Student: The target is TusB, a sulfur relay protein from Gammaproteobacteria. What is its binding site like?

Tutor: It spans helices, strands and loops, mixing hydrophobic side chains with charged groups and exposed backbone. Every structure and outcome we discuss is an in silico prediction, based on how a model rates the interface, and none is measured.

Student: Here is the target sequence: MLHIISISSGHEVLFERIARGDVLLFIESAVLCLHKNSQAAQAILANNQQFEFHALQADLLARGLTADKIISGINIVDYQGFVTLTLTHKVIKTWS

And here is the starting minibinder, 64 residues long: QSEAEEQIEEYLETIRLFVRSVVREYMRTGDVKAMETALGLFAKKYKKKLKKLFEMLAEEKANQ

Modelled complex:
Amino acid sequence: MLHIISISSGHEVLFERIARGDVLLFIESAVLCLHKNSQAAQAILANNQQFEFHALQADLLARGLTADKIISGINIVDYQGFVTLTLTHKVIKTWS
Amino acid sequence: QSEAEEQIEEYLETIRLFVRSVVREYMRTGDVKAMETALGLFAKKYKKKLKKLFEMLAEEKANQ
């Protein structure tokens, strides 16, 4: 299942609902949750072996989030990667 | 609401989020070519997915 995440908070509910092996794509301001010092980043690191984490490159660049400022284990994708994720998953849930 | 209707609504929201992201990047950068490339790629790939979802909805309606 693919989860497209544009919310900046409420991730506790999200992590309760997602299953092992689900794929997460952070877009827009939600990419700020991937900053190394964010509270949400600690929850992500605790779960990074259970889920695949992606972030949209355009949204990272817009916010000055270089790879050294975000937690490890995040797959950075461009718009082609966004489209590919939406086409390769049968079930999509949006969090907006 | 049926499973097909639910997936169509989620897919419509996905389209909205993708287009919003592409347009907002264009507003920030002024890069028309990047915007046109991203939207063209999306339109080309998504037509097939939407057709399949509408076929699933039609099958569900026929079985009611």

Each candidate is compared with the reference, meaning the best design so far. What does Q7A, in the binder's first helix, do?

Tutor: It ranks about the same, so the start remains the reference. The binder's Gln7 rests against the target's Val91, while the shorter alanine has no lasting contact. That touch appears to contribute little.

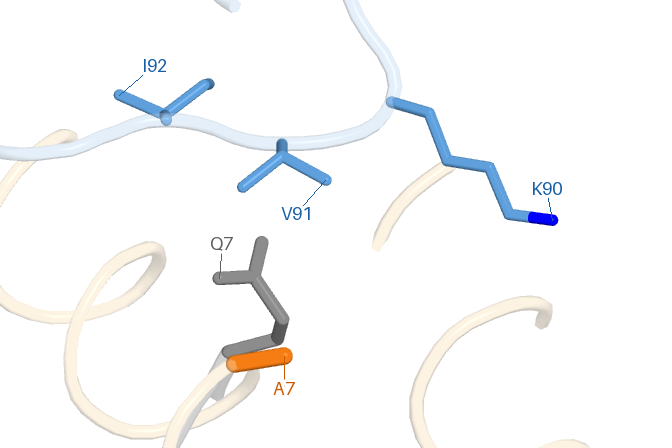
Q7A near target Lys90, Val91 and Ile92, with the old side chain gray, the new one orange and target residues blue. The close-ups each come from a single predicted structure, whose polar contacts are dashed; only those that persist from model to model count as bonds in the text.

Student: What about R28L, further along that helix?

Tutor: It underperforms in silico and is dropped. The binder's Arg28 lies against Ala62 in a target helix. With leucine, the model cannot place the binder reliably, so there are no new contacts to explain the result.

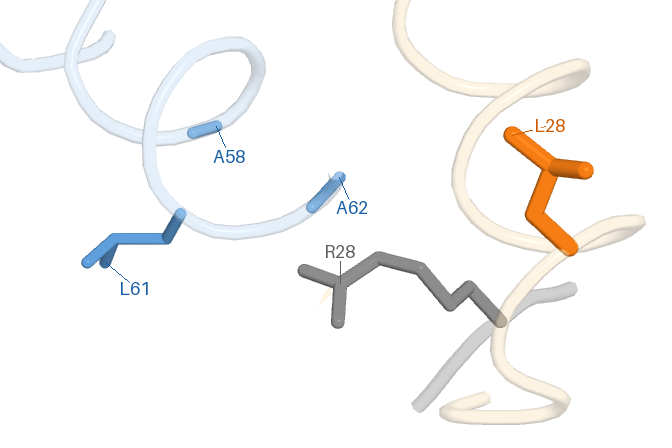
R28L beside target Ala58, Leu61 and Ala62.

Student: How does F18W, in the middle of the first helix, fare?

Tutor: It ranks far worse, and the binder keeps Phe18. That ring nestles among the target's Tyr79, Phe82 and Val83. Tryptophan is also aromatic, but may be too large for this hydrophobic patch. That is an inference, since the candidate has no trustworthy bound structure.

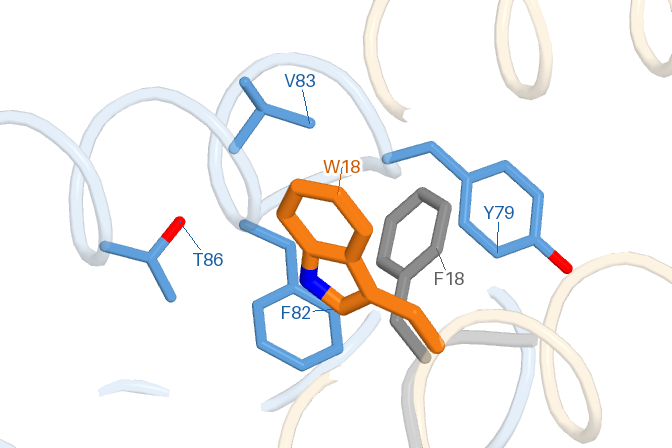
F18W among target Tyr79, Phe82, Val83 and Thr86.

Student: And A38S, in the second helix?

Tutor: The ranking is essentially unchanged, so the binder's Ala38 stays. Alanine and serine both sit against the target's Tyr79. Either small side chain seems to fit, with no evident benefit from the hydroxyl.

Before we move on, though, it helps to compare another substitution to serine.

Student: Do you mean E13S, in the first helix?

Tutor: Yes, and it belongs just before A38S in the series. It too ranks level with the reference and is not kept. The binder's Glu13 touches the target's Thr94 and hydrogen bonds to its Ser96. Serine retains only the Thr94 contact, while binder Glu10 gains contact with target Ile92. The hydrogen bond may be dispensable, or its loss offset.

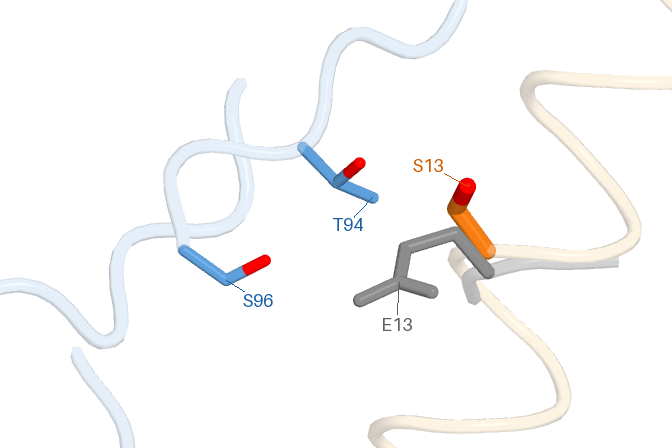
E13S next to target Thr94 and Ser96.

Student: So A38S, which follows it, is also made on the starting design?

Tutor: Yes. Neither serine is carried forward, and the start is still the reference.

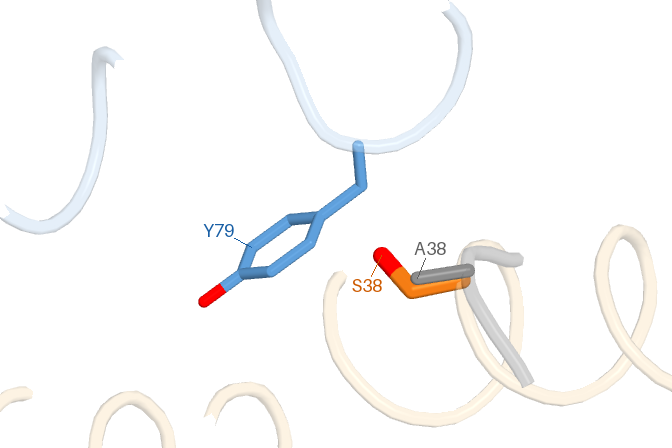
A38S beside target Tyr79.

Student: What happens with R28Y in the first helix?

Tutor: This substitution is expected to hurt and is set aside. Tyrosine loses arginine's contact with target Ala62 and finds no steady replacement. The binder's Ser21 also trades a hydrogen bond with target Tyr79 for one with Asp59. As leucine ranks worse too, arginine's flexible reach or its charge may matter here.

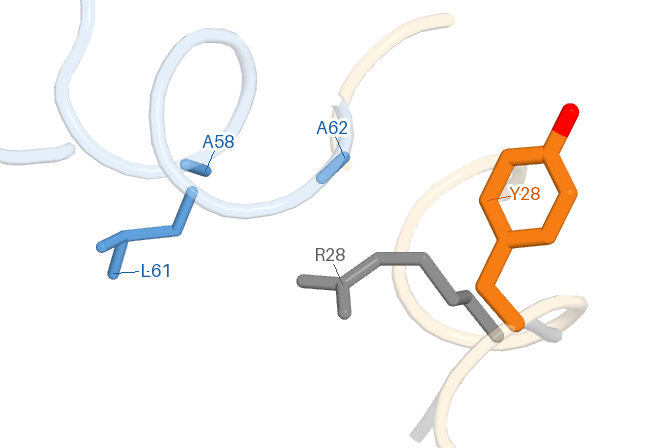
R28Y near target Ala58, Leu61 and Ala62.

Student: E13R reverses a charge in the first helix. How does it rank?

Tutor: About even, leaving the reference as it is. Arginine only grazes target Thr94 and lacks glutamate's hydrogen bond to Ser96. The binder's Glu10 loses its salt bridge to target Lys93 but gains contact with Ile92. This design seems to absorb the exchange.

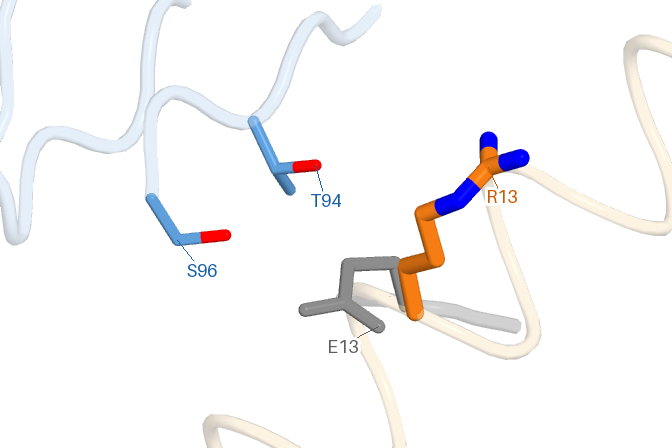
E13R alongside target Thr94 and Ser96.

Student: What does L17W do in the same helix?

Tutor: It makes little difference in silico and is not adopted. The binder's Leu17 meets target Ile27 and Thr94, whereas tryptophan lies against Ser6, Ile27 and Glu28. The second helix gains some packing, but the binder's Glu10 loses its salt bridge, Glu13 its hydrogen bond and Glu25 its contact with target Ala58. Gains and losses may cancel.

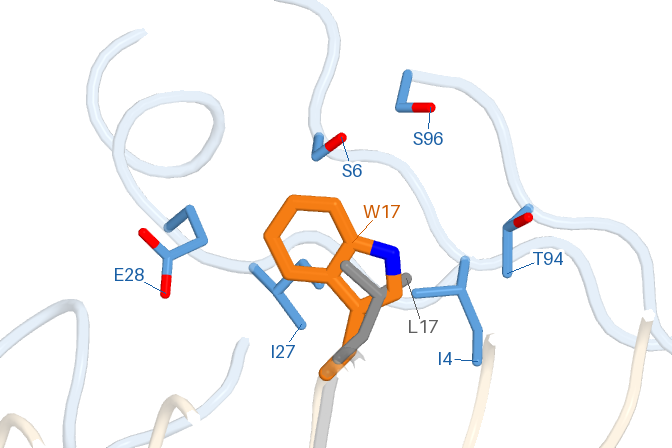
L17W with target Ile4, Ser6, Ile27, Glu28, Thr94 and Ser96.

Student: How about A34M, in the second helix?

Tutor: It outperforms the start in silico and becomes the reference. The binder's Ala34 has no stable contact, but methionine reaches the target's Tyr79. A flexible, nonpolar side chain suits an aromatic ring, so the added packing plausibly explains the gain. Binder Lys49 also picks up a hydrogen bond to the backbone of target Lys90.

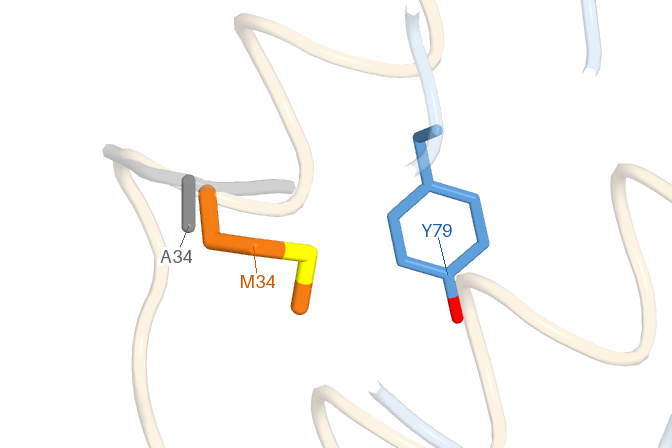
A34M beside target Tyr79.

Student: With Met34 in the binder, what does L17A in the first helix do?

Tutor: It ranks worse, so leucine stays. Alanine only brushes target Ile27 and gives up the contact with Thr94. Nearby, binder Glu10 loses its salt bridge to target Lys93 and a hydrogen bond to Thr94, and binder Glu13 no longer rests on Thr94. Since tryptophan is tolerated, this position probably needs hydrophobic bulk, which may also steady its neighbors.

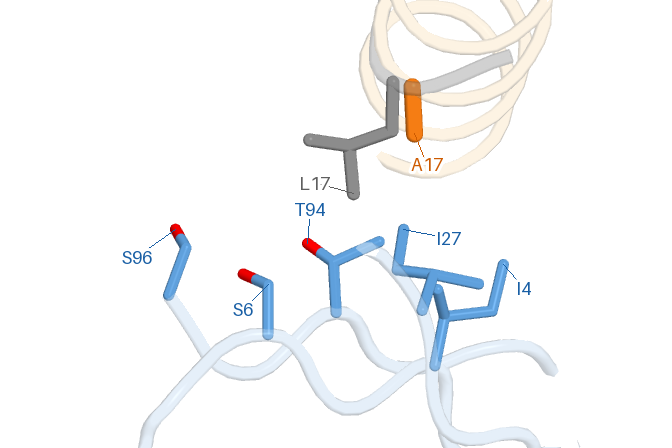
L17A with target Ile4, Ser6, Ile27, Thr94 and Ser96.

Student: And K45E, a charge reversal in the second helix?

Tutor: It is expected to help, and joins Met34 in the reference. The binder's Lys45 lies across target Val83 and Leu87, while glutamate touches only Leu87. Binder Thr14 also loses contact with target Thr86, and binder Leu41 with Val83. These losses do not explain the improvement. Removing a positive charge from a lysine-rich stretch of the binder might contribute.

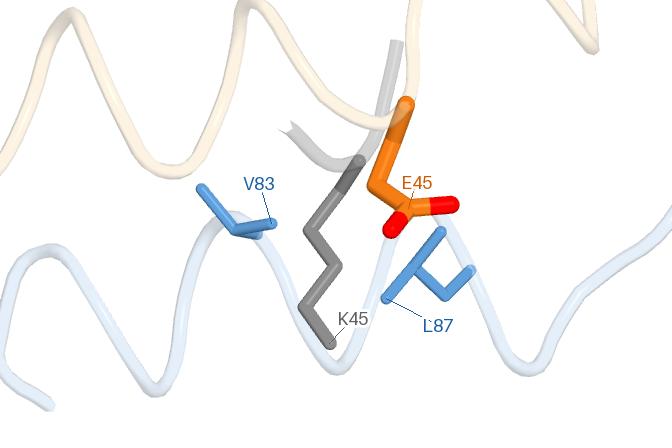
K45E near target Val83 and Leu87.

Student: What follows from E45G at that position?

Tutor: The candidate roughly ties with the reference, which keeps Glu45. Glutamate leans on target Leu87, and glycine scarcely reaches it. A long side chain therefore seems unnecessary here, although glycine generally carries a cost in a helix.

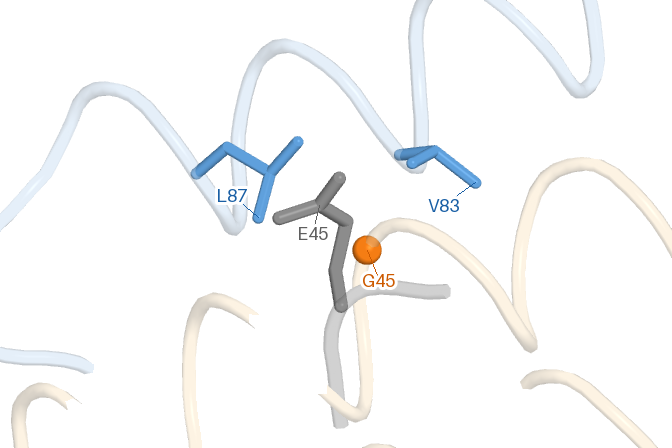
E45G near target Val83 and Leu87.

Student: How does E13R fare on the current reference?

Tutor: Here it underperforms in silico and is rejected. Arginine again skims target Thr94 without bonding to Ser96, and binder Glu10 again loses its salt bridge. This time binder Phe42 also loses target Val83, and binder Lys49 its bond to the target's Lys90 backbone, despite some new packing elsewhere. Those extra losses may be why a substitution that is neutral in one background costs something in another.

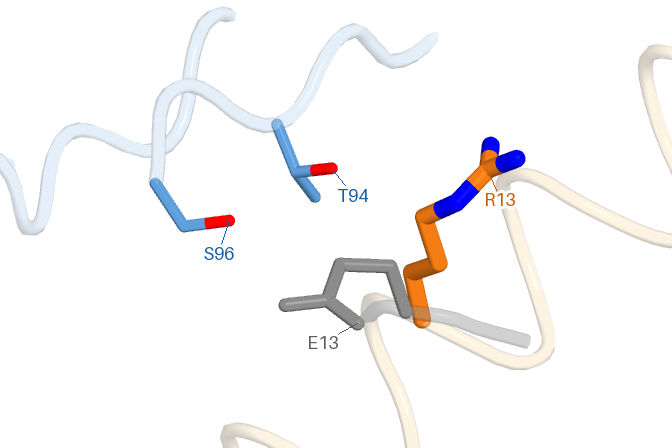
E13R next to target Thr94 and Ser96.

Student: What about Y46A, in the second helix?

Tutor: It ranks better and is carried forward. The binder's Tyr46 touches target Thr86 in the starting design, but by now has no persistent contact, and neither does alanine. Elsewhere, binder Leu17 gains contact with target Ser96, and binder Leu41 regains Val83. Removing the bulky ring may let the helices settle better, an indirect effect.

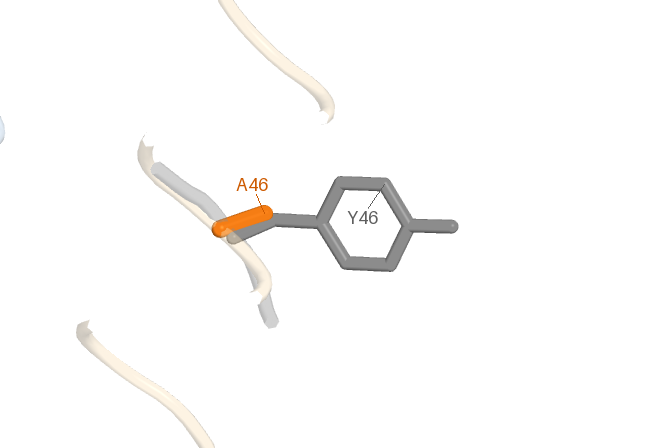
Y46A, with no target residue close enough to be drawn.

Student: And E45A, right beside it?

Tutor: This candidate outperforms the reference in silico and replaces it. In the Ala46 background, the binder's Glu45 touches target Val83 and Leu87. Alanine keeps only Leu87, while binder Lys49 gains a hydrogen bond to the backbone of target His89. Alanine favors a helix and offers a small nonpolar surface, both of which glycine lacks, and that may be its advantage.

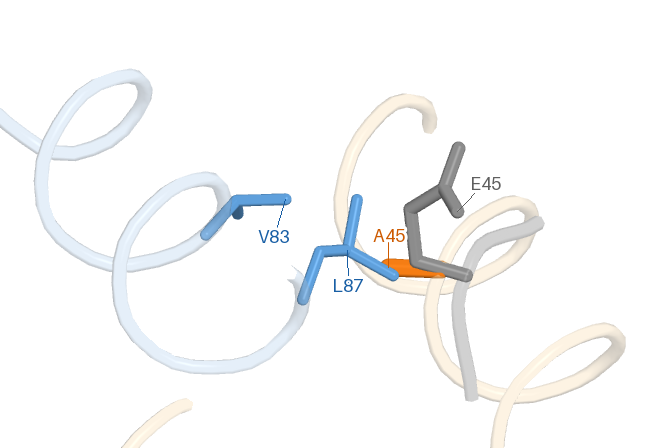
E45A beside target Val83 and Leu87.

Student: What does E13Q do in the first helix?

Tutor: It is predicted to be about neutral, so the binder retains Glu13. Glutamine keeps the contact with target Thr94 but loses the hydrogen bond to Ser96. The binder's Arg16 bonds to that serine instead, perhaps compensating.

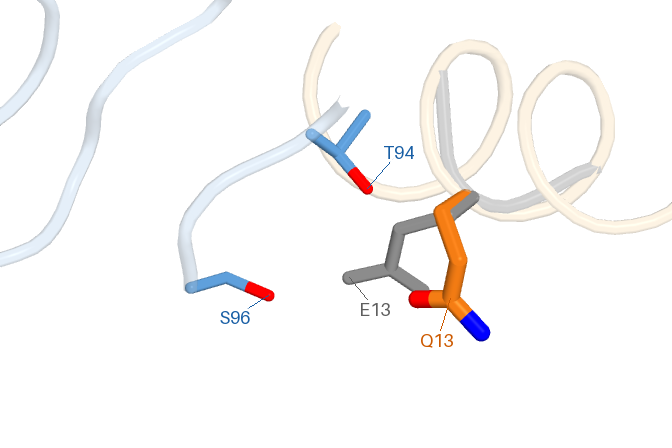
E13Q alongside target Thr94 and Ser96.

Student: How does S21T, in the same helix, compare?

Tutor: It ranks on a par with the reference and is not kept. The binder's Ser21 touches target Tyr79 and hydrogen bonds with it. Threonine's extra methyl group extends the packing to target Ile27, Glu28 and Leu56, but only the backbone hydrogen bond with Tyr79 survives. Broader packing may balance the lost polar interaction.

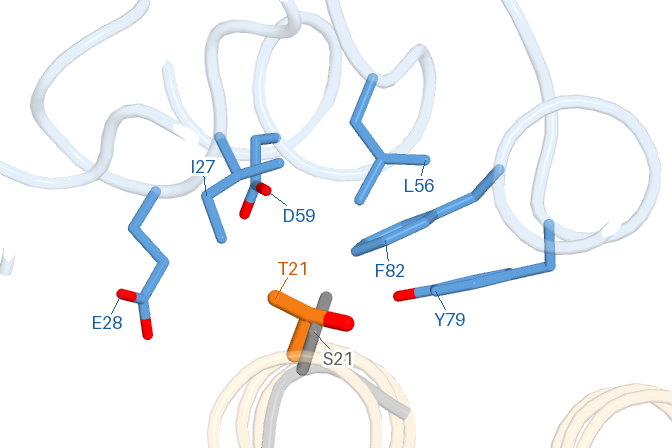
S21T among target Ile27, Glu28, Leu56, Asp59, Tyr79 and Phe82.

Student: Which design ranks best overall?

Tutor: The one carrying A34M, Y46A and K45A, the last reached by way of glutamate. It ranks far better than the start, and its interface is predicted with confidence. Its sequence is: QSEAEEQIEEYLETIRLFVRSVVREYMRTGDVKMMETALGLFAKAAKKKLKKLFEMLAEEKANQ

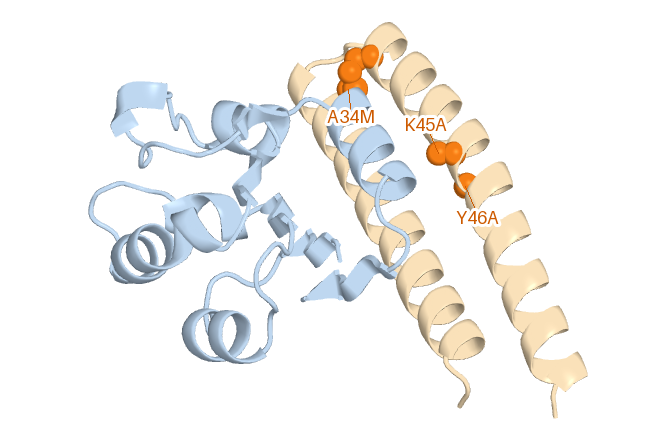
The final complex, with the target pale blue, the binder pale orange and the side chains changed by A34M, K45A and Y46A as orange spheres.

Student: So what does this target want from a binder?

Tutor: The predictions favor a hydrophobic center over the target's Tyr79, Phe82 and Val83. The binder supplies it with Phe18, supported by Val22, Leu41, Phe42, a small residue at 38 and the long reach of Met34. A bulky nonpolar residue at binder position 17 covers target Ile27.

Polar contacts surround that center. Binder Glu10 pairs with target Lys93, binder Arg20 and Arg24 pair with target Glu28, and binder Lys49 bonds to the target backbone at His89 and Lys90, though no substitution tests these directly. Serine or threonine suits binder position 21, arginine is preferred at 28, and alanine is favored at 45 and 46.

In the binder, the predictions argue most strongly against tryptophan at 18. They also disfavor alanine at 17, leucine or tyrosine at 28 and, depending on the background, arginine at 13.